Recognizing an exposed loop on a methyltransferase

An exposed protein surface that mixes aromatic rings, free backbone groups and charges poses a problem of balance: a partner must cover the greasy patches while compensating the polar groups it strips of water. Here that surface belonged to a methyltransferase from Candidatus Curtissbacteria, and the partner was a 70-residue minibinder. Every structure and verdict below came from computation, and no affinity was measured.

Target sequence, possibly a single domain: MYDKADKVLDQIESLQKDTFFPLIGPEKGQVLARMVAMAKPKLILEIGTLVGYSAILMAKYLPENGRIITCEIDKKSALEASRNVSLAGFSNKIQIIVGDAKKTIKNIKEQIDLLFLDAAKEEYLKYLKLAEPNLKLKGLVVADNVKIFKGNMEDFLDYVRNSGKYKSETFDFGQDAVEVSIKL

Starting binder: MEAKVLKVKGDIVTLKVDGKEVKIHAFGPNAHRAIRHFLQLKRAETGDTPEEIEKLNKELMKEVEEMEKQ

The two are predicted to dock like this:
């Protein structure tokens, strides 16, 4: 059913008619949405809010008691994301924290069910390592841009694919890919 | 790939990339990420290496910073 969250997502997408900025896109977005719907996470931690598109997308599939903490270093983007979240009707589910993601992750003491990585590509492993003590067993790590930025995150990809600590799968859509990793 | 900054106005950075204008919504300190992301997608059409794109992005970001000081 088309609702006010869908209307906000459409409005954000319409900004791309005249300008470029990165959105996860429909194919990779469906992978993210399916992971949320399947896992029914109580807590999602997102690194990289931008204007709130992915946070709003994930919130559509949250269980009733689920929530999202999303981190954004740029205050202007975070204010826009806050407006979009409110318009989408998710102010009670999405908390936006402005600041350095590494500090935010260290302050999260509750169990994380799904970690979504979509910020500084060179920092994916560092973000994962900081969150890992609170990431639940069988919790999910979803990482965007693992094909076009492969060279910037080889340490992260090696860790989730080859360390034995995760079961990992790449969803390749041609121009780009998403990595989904399950903590063992 | 050839690219230069034409204009910075608010959150919009206008580039010229291989003769065509592109407007990038830069979002403050995320400017380098948005430009970088665009260029990495574009290199599939141009044959540039990821390393060449990283160098170009650094150069473009210097141009953006200089225009913002003025």
């Amino acid at each position: 059913m088309y609702d006010k969250a869908d209307k906000v997502l459409d409005q954000i997408e319409s900004l791309q008619k005249d300008t470029f900025f990165p959105l996860i896109g429909p194919e990779k977005g469906q992978v993210l949405a399916r992971m949320v719907a399947m896992a029914k996470p109580k807590l999602i931690l997102e690194i990289g809010t931008l204007v709130g598109y992915s946070a709003i997308l994930m919130a559509k599939y949250l269980p009733e008691n689920g929530r999202i903490i999303t981190c954004e270093i740029d205050k202007k983007s975070a204010l826009e994301a806050s407006r979009n979240v409110s318009l989408a009707g998710f102010s009670n589910k999405i908390q936006i924290i402005v600041g350095d993601a590494k500090k935010t992750i260290k302050n999260i003491k509750e169990q994380i069910d799904l970690l979504f990585l979509d910020a500084a590509k060179e920092e994916y492993l560092k973000y994962l390592k900081l969150a890992e003590p609170n990431l639940k067993l069988k919790g999910l790590v979803v990482a965007d841009n693992v094909k076009i930025f492969k060279g910037n995150m080889e340490d992260f990809l090696d860790y989730v694919r080859n360390s034995g600590k995760y079961k990992s799968e790449t969803f390749d859509f041609g121009q780009d890919a998403v990595e989904v990793s399950i903590k063992l | 790939m050839e690219a230069k900054v034409l204009k910075v106005k608010g959150d919009i950075v206008t580039l010229k990339v291989d003769g065509k204008e592109v407007k990038i919504h830069a979002f403050g300190p995320n400017a380098h990420r948005a430009i970088r992301h665009f260029l990495q997608l574009k290199r599939a059409e141009t044959g540039d290496t990821p390393e060449e794109i990283e160098k170009l992005n650094k150069e473009l970001m210097k141009e953006v910073e200089e225009m913002e000081k003025q």

Initially, the binder's third strand paired with the target's loop at F20, its first helix lay against target F20, P22, I148 and F149, and its loops reached toward target D74 and K76. Each round applied swaps to the parent, the best binder up to that point.

Round 1. H37R and R43K altered the binder's helix, where H37 had rested on target F20, P22, I148 and F149 and R43 had grazed I148. The variant was predicted to bind worse. K43 still grazed I148, but R37 lost I148 and F149 and came near the target's positive K28. Lost packing and charge repulsion were plausible causes, though neither swap was tested alone.

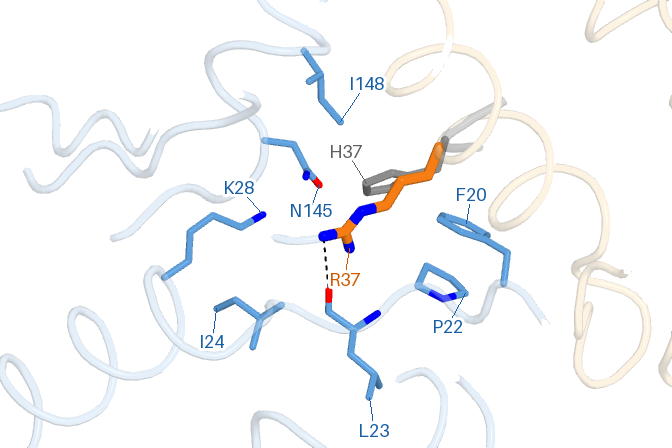
H37R near target F20, P22, K28 and I148, with the old side chain gray, the new one orange and target residues blue. Here and below, any dashes link polar atoms that lie close in one sampled model; only those that persist from model to model count as bonds in the text.

Round 2. D11M replaced a loop aspartate that had formed a salt bridge with target K76. The ranking was essentially unchanged, and the parent stayed. M11 found no lasting contact, suggesting that the bridge contributed little, as is common for ion pairs open to water.

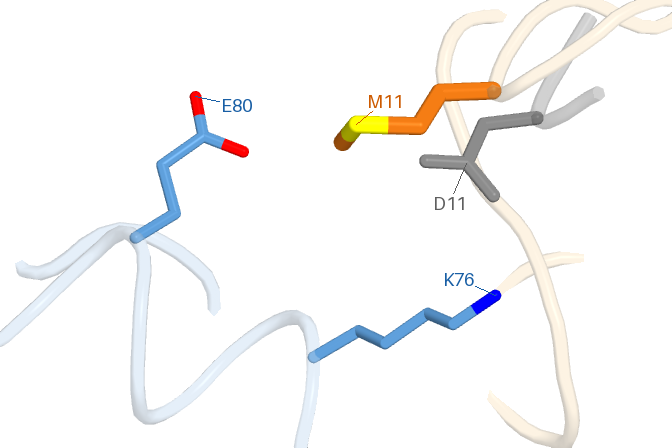
D11M beside target K76 and E80.

Round 3. F27Q exchanged a loop ring lying against target F21, L50 and V51 for an amide. The variant ranked level with the parent and was not adopted. Q27 only brushed target V51, D74 and S77, so the ring's packing appeared dispensable.

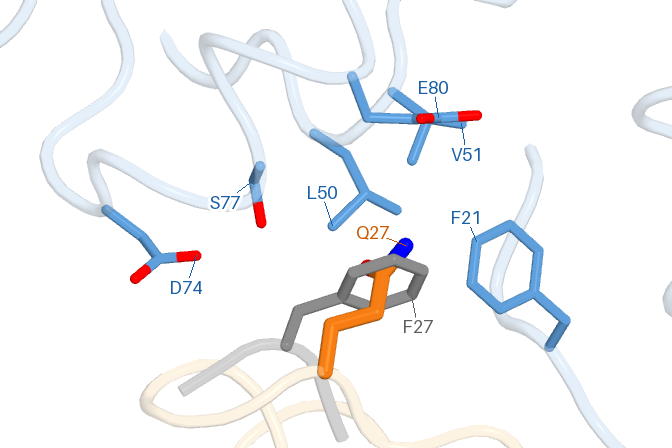
F27Q among target F21, L50, V51, D74 and S77.

Round 4. A44Q lengthened a helix residue that had made no persistent contact with the target. The variant outperformed the parent in silico and took its place. Q44 lay against target Q175 and hydrogen-bonded to its backbone. Glutamine evidently supplied the reach and polar tip that alanine lacked.

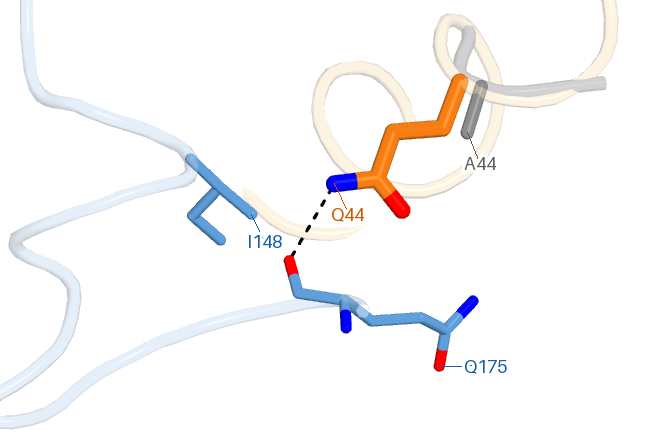
A44Q near target I148 and Q175.

Round 5. H25L, A34H, R36Y and Q40M came together. Strand residue H25 had paired with the backbone of target F20 and touched F21, while A34 had skimmed F20 and P22. R36 and Q40 had both met target F149, with R36 also forming a salt bridge to E122. This combination was more likely to bind, by the model, and became the parent. L25 preserved the strand contacts, H34 settled on target P22 and L50, Y36 kept F149 without the bridge, and M40 covered both I148 and F149. Meanwhile, binder F27 left target F21 and L50, and binder H37 left I148. Fuller coverage of nonpolar surface by the new side chains may explain the gain, but no single swap could claim it.

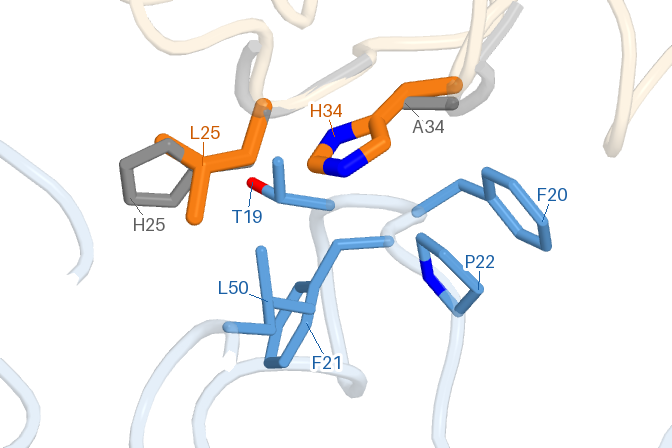
H25L and A34H against target F20, F21, P22 and L50.

Round 6. R33F, H34L, H37Y and M40L reworked the helix. R33 had lacked a stable partner, H34 had touched target P22 and L50, H37 had touched F20, P22 and F149, and M40 had covered I148 and F149. The result ranked far lower. Yet F33 reached target K121 and F149, Y37 added I148 and a hydrogen bond to N145, and L40 kept methionine's partners. L34 did lose L50, but the contacts hardly explained so large a fall.

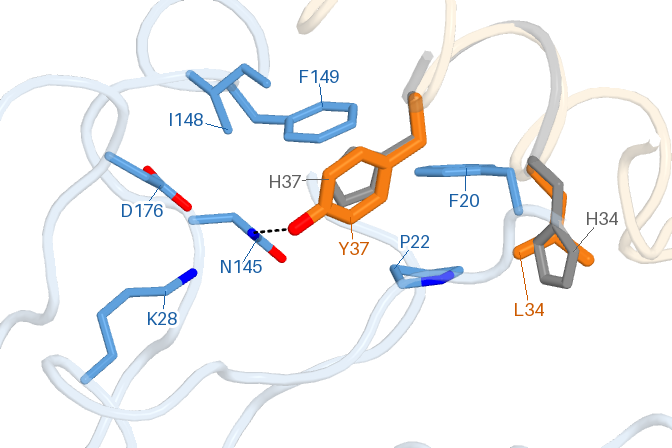
H37Y and H34L near target F20, P22, N145, I148 and F149.

Round 7. H37Q replaced the ring against target F20, P22 and F149, while Q44A removed the amide bonded to target Q175. Predicted binding was much worse. Q37 retained histidine's neighbors and binder R33 gained a salt bridge to target E122, but A44 scarcely reached Q175. Undoing the swap from round 4 probably hurt, and losing the ring may have compounded it.

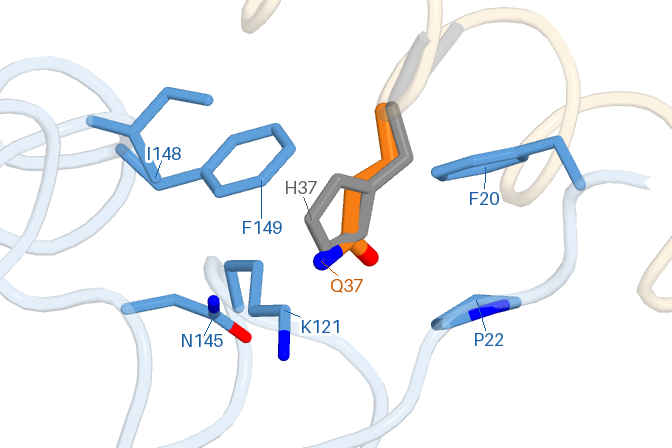
H37Q among target F20, P22 and F149.

Round 8. K23V changed a strand residue that touched target T19 and paired with the F20 backbone, and Q44T shortened the side chain bonded to the backbone of target Q175. The pair underperformed in silico. V23 kept the strand contacts. T44 still hydrogen-bonded to Q175 but lost the backbone bond and the packing. Insufficient reach was a reasonable explanation, although a cost from valine could not be excluded.

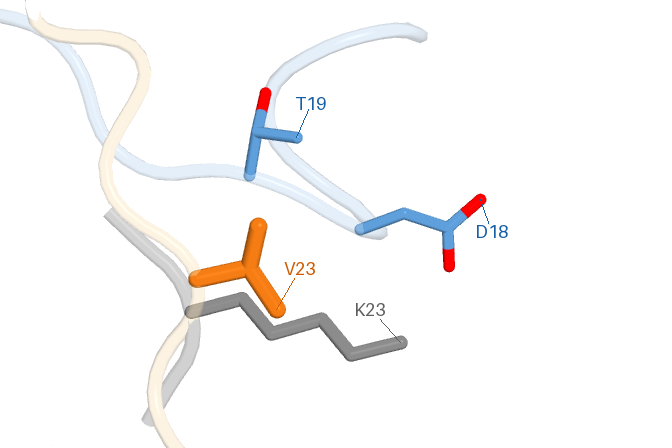
K23V beside target D18 and T19.

Round 9. F38Y added a hydroxyl to a helix ring that leaned on target F20. The model found the variant about as likely to bind, so the parent was retained. Y38 leaned on the same residue, and its hydroxyl gained no target partner, which suggested that the ring was what counted.

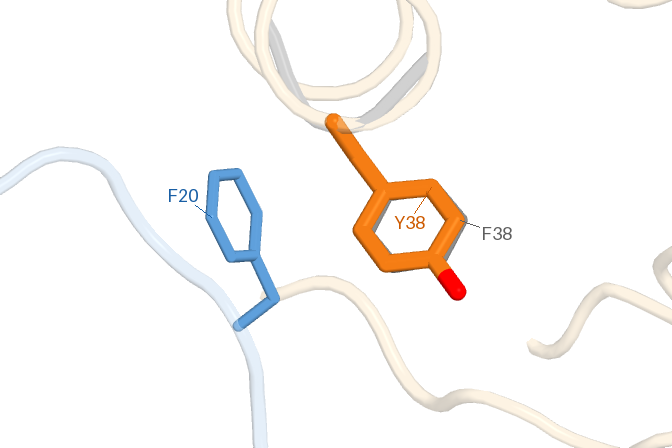
F38Y against target F20.

Round 10. K23I, F27L, R33E and M40E spanned strand, loop and helix. K23 had adjoined target T19 and F20, F27 now touched V51 and K76, R33 was unpartnered, and M40 covered I148 and F149. This variant was far less likely to bind, by the model. I23 preserved the strand contacts, L27 made only glancing ones, and E33 remained unpartnered. E40 put a charged side chain against target I148 and F149, where shedding water would be costly. That was a likely culprit, though it was not isolated.

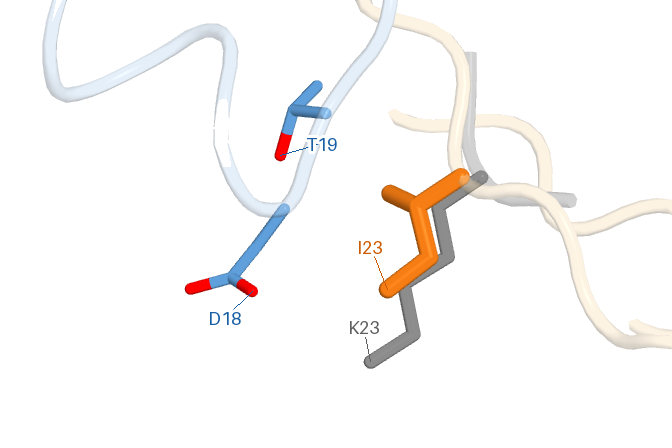
K23I beside target D18 and T19.

Round 11. I24R, F27S, F38M and M40R replaced nonpolar side chains. Strand I24 and helix F38 had both pressed on target F20, F27 on V51 and K76, and M40 on I148 and F149. The variant underperformed severely in silico. The model could not place it reliably on the target, so no new contacts could be read. Arginines at greasy positions might have disrupted the interface or the binder's own fold.

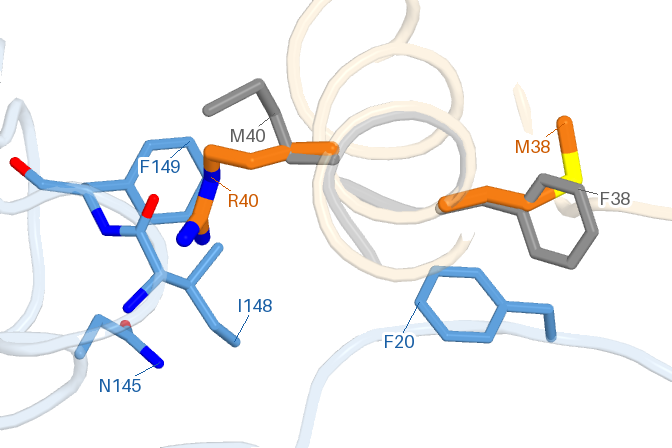
M40R and F38M near target F20, I148 and F149, with the variant overlaid on the parent's pose.

Round 12. L25F enlarged the strand residue that paired with target F20 and touched F21. It ranked lower than the parent. F25 kept both contacts and added target T19, but binder H34 lost target L50. The larger ring may have shifted the neighboring packing.

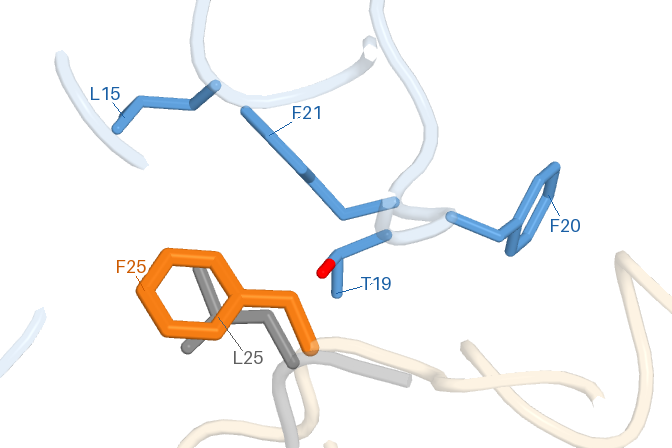
L25F among target T19, F20 and F21.

Round 13. F27L and P29G altered the binder loop in which F27 touched target V51 and K76 and P29 grazed target D74. The variant was predicted to bind better and became the parent. L27 lay along target K76, S77 and E80, and the G29 backbone hydrogen-bonded to D74. Removing proline frees a backbone NH and loosens the chain, which may have let the loop settle. Leucine had made only slight contact in round 10, with proline present, but the credit here remained shared.

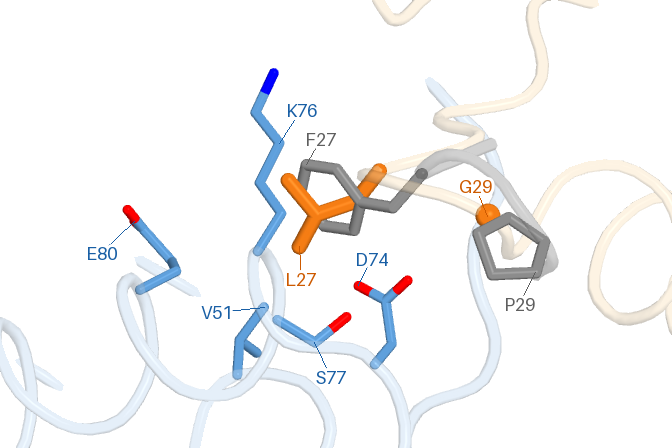
F27L and P29G near target D74, K76, S77 and E80.

Round 14. G29L added a side chain to the residue bonded to target D74, and R33K changed a helix residue without a steady partner. By the model, binding became less likely. L29 kept the backbone bond and touched target I73 and D74, binder N30 picked up target L50 and E72, and K33 stayed unengaged. The contacts offered no clear reason, although the loop may have needed glycine's conformational freedom.

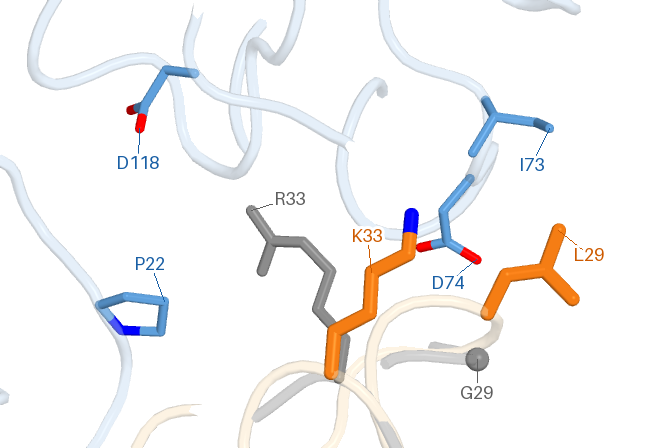
G29L and R33K near target P22, I73 and D74.

Round 15. I12V, L27M, N30V and Y36N were combined. Strand residue I12 had skimmed target T19, L27 had lain along K76, S77 and E80, N30 had hydrogen-bonded to S77, and Y36 had covered F149. The variant ranked below the parent. V12 lost touch, M27 gave up E80, V30 traded the hydrogen bond for contact with D74, and N36 hardly reached F149. Several small losses probably added up.

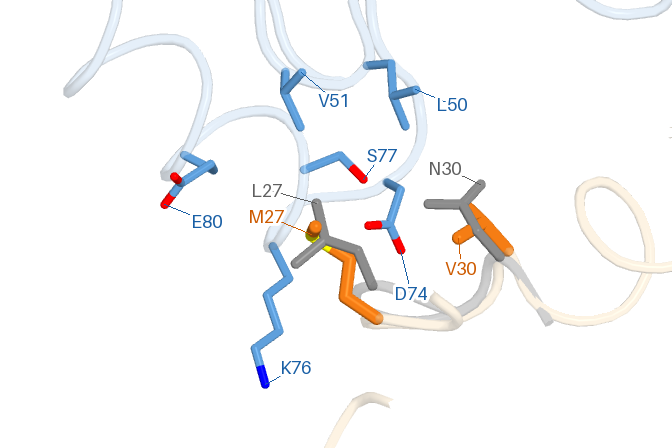
L27M and N30V near target D74, K76, S77 and E80.

The best design was the product of round 13, carrying H25L, F27L, P29G, A34H, R36Y, Q40M and A44Q. It ranked far higher than the starting binder, and its modelled interface was a confident prediction.

Final binder: MEAKVLKVKGDIVTLKVDGKEVKILALGGNAHRHIYHFLMLKRQETGDTPEEIEKLNKELMKEVEEMEKQ

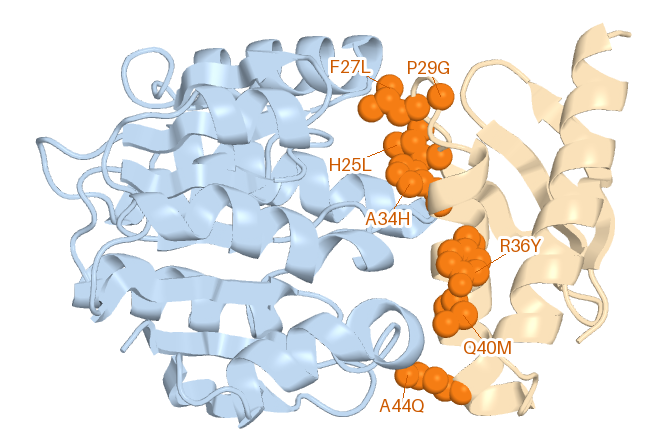
The final complex, with the target pale blue, the binder pale orange and side chains differing from the start as orange spheres.

For this target, the predictions favored a binder that paired its strand with the backbone of target F20 and surrounded that ring with binder I24, H37, F38 and L41. Tyrosine served equally at binder position 38, while leucine suited position 25 better than phenylalanine. The target's I148 and F149 patch was best covered by uncharged side chains such as binder Y36 and M40, and target P22 and L50 by binder H34, although these arrived as a group.

The clearest single gain came from glutamine at binder position 44, long enough to reach the backbone of target Q175. In the loop, the predictions favored binder L27 and G29 together, with N30 bonded to target S77. The salt bridge from binder D11 appeared optional.

The predictions disfavored variants that put charge at binder positions 24 or 40, replaced H37, or shortened Q44, though each of those swaps had companions. Added contacts alone were no assurance of better predicted binding.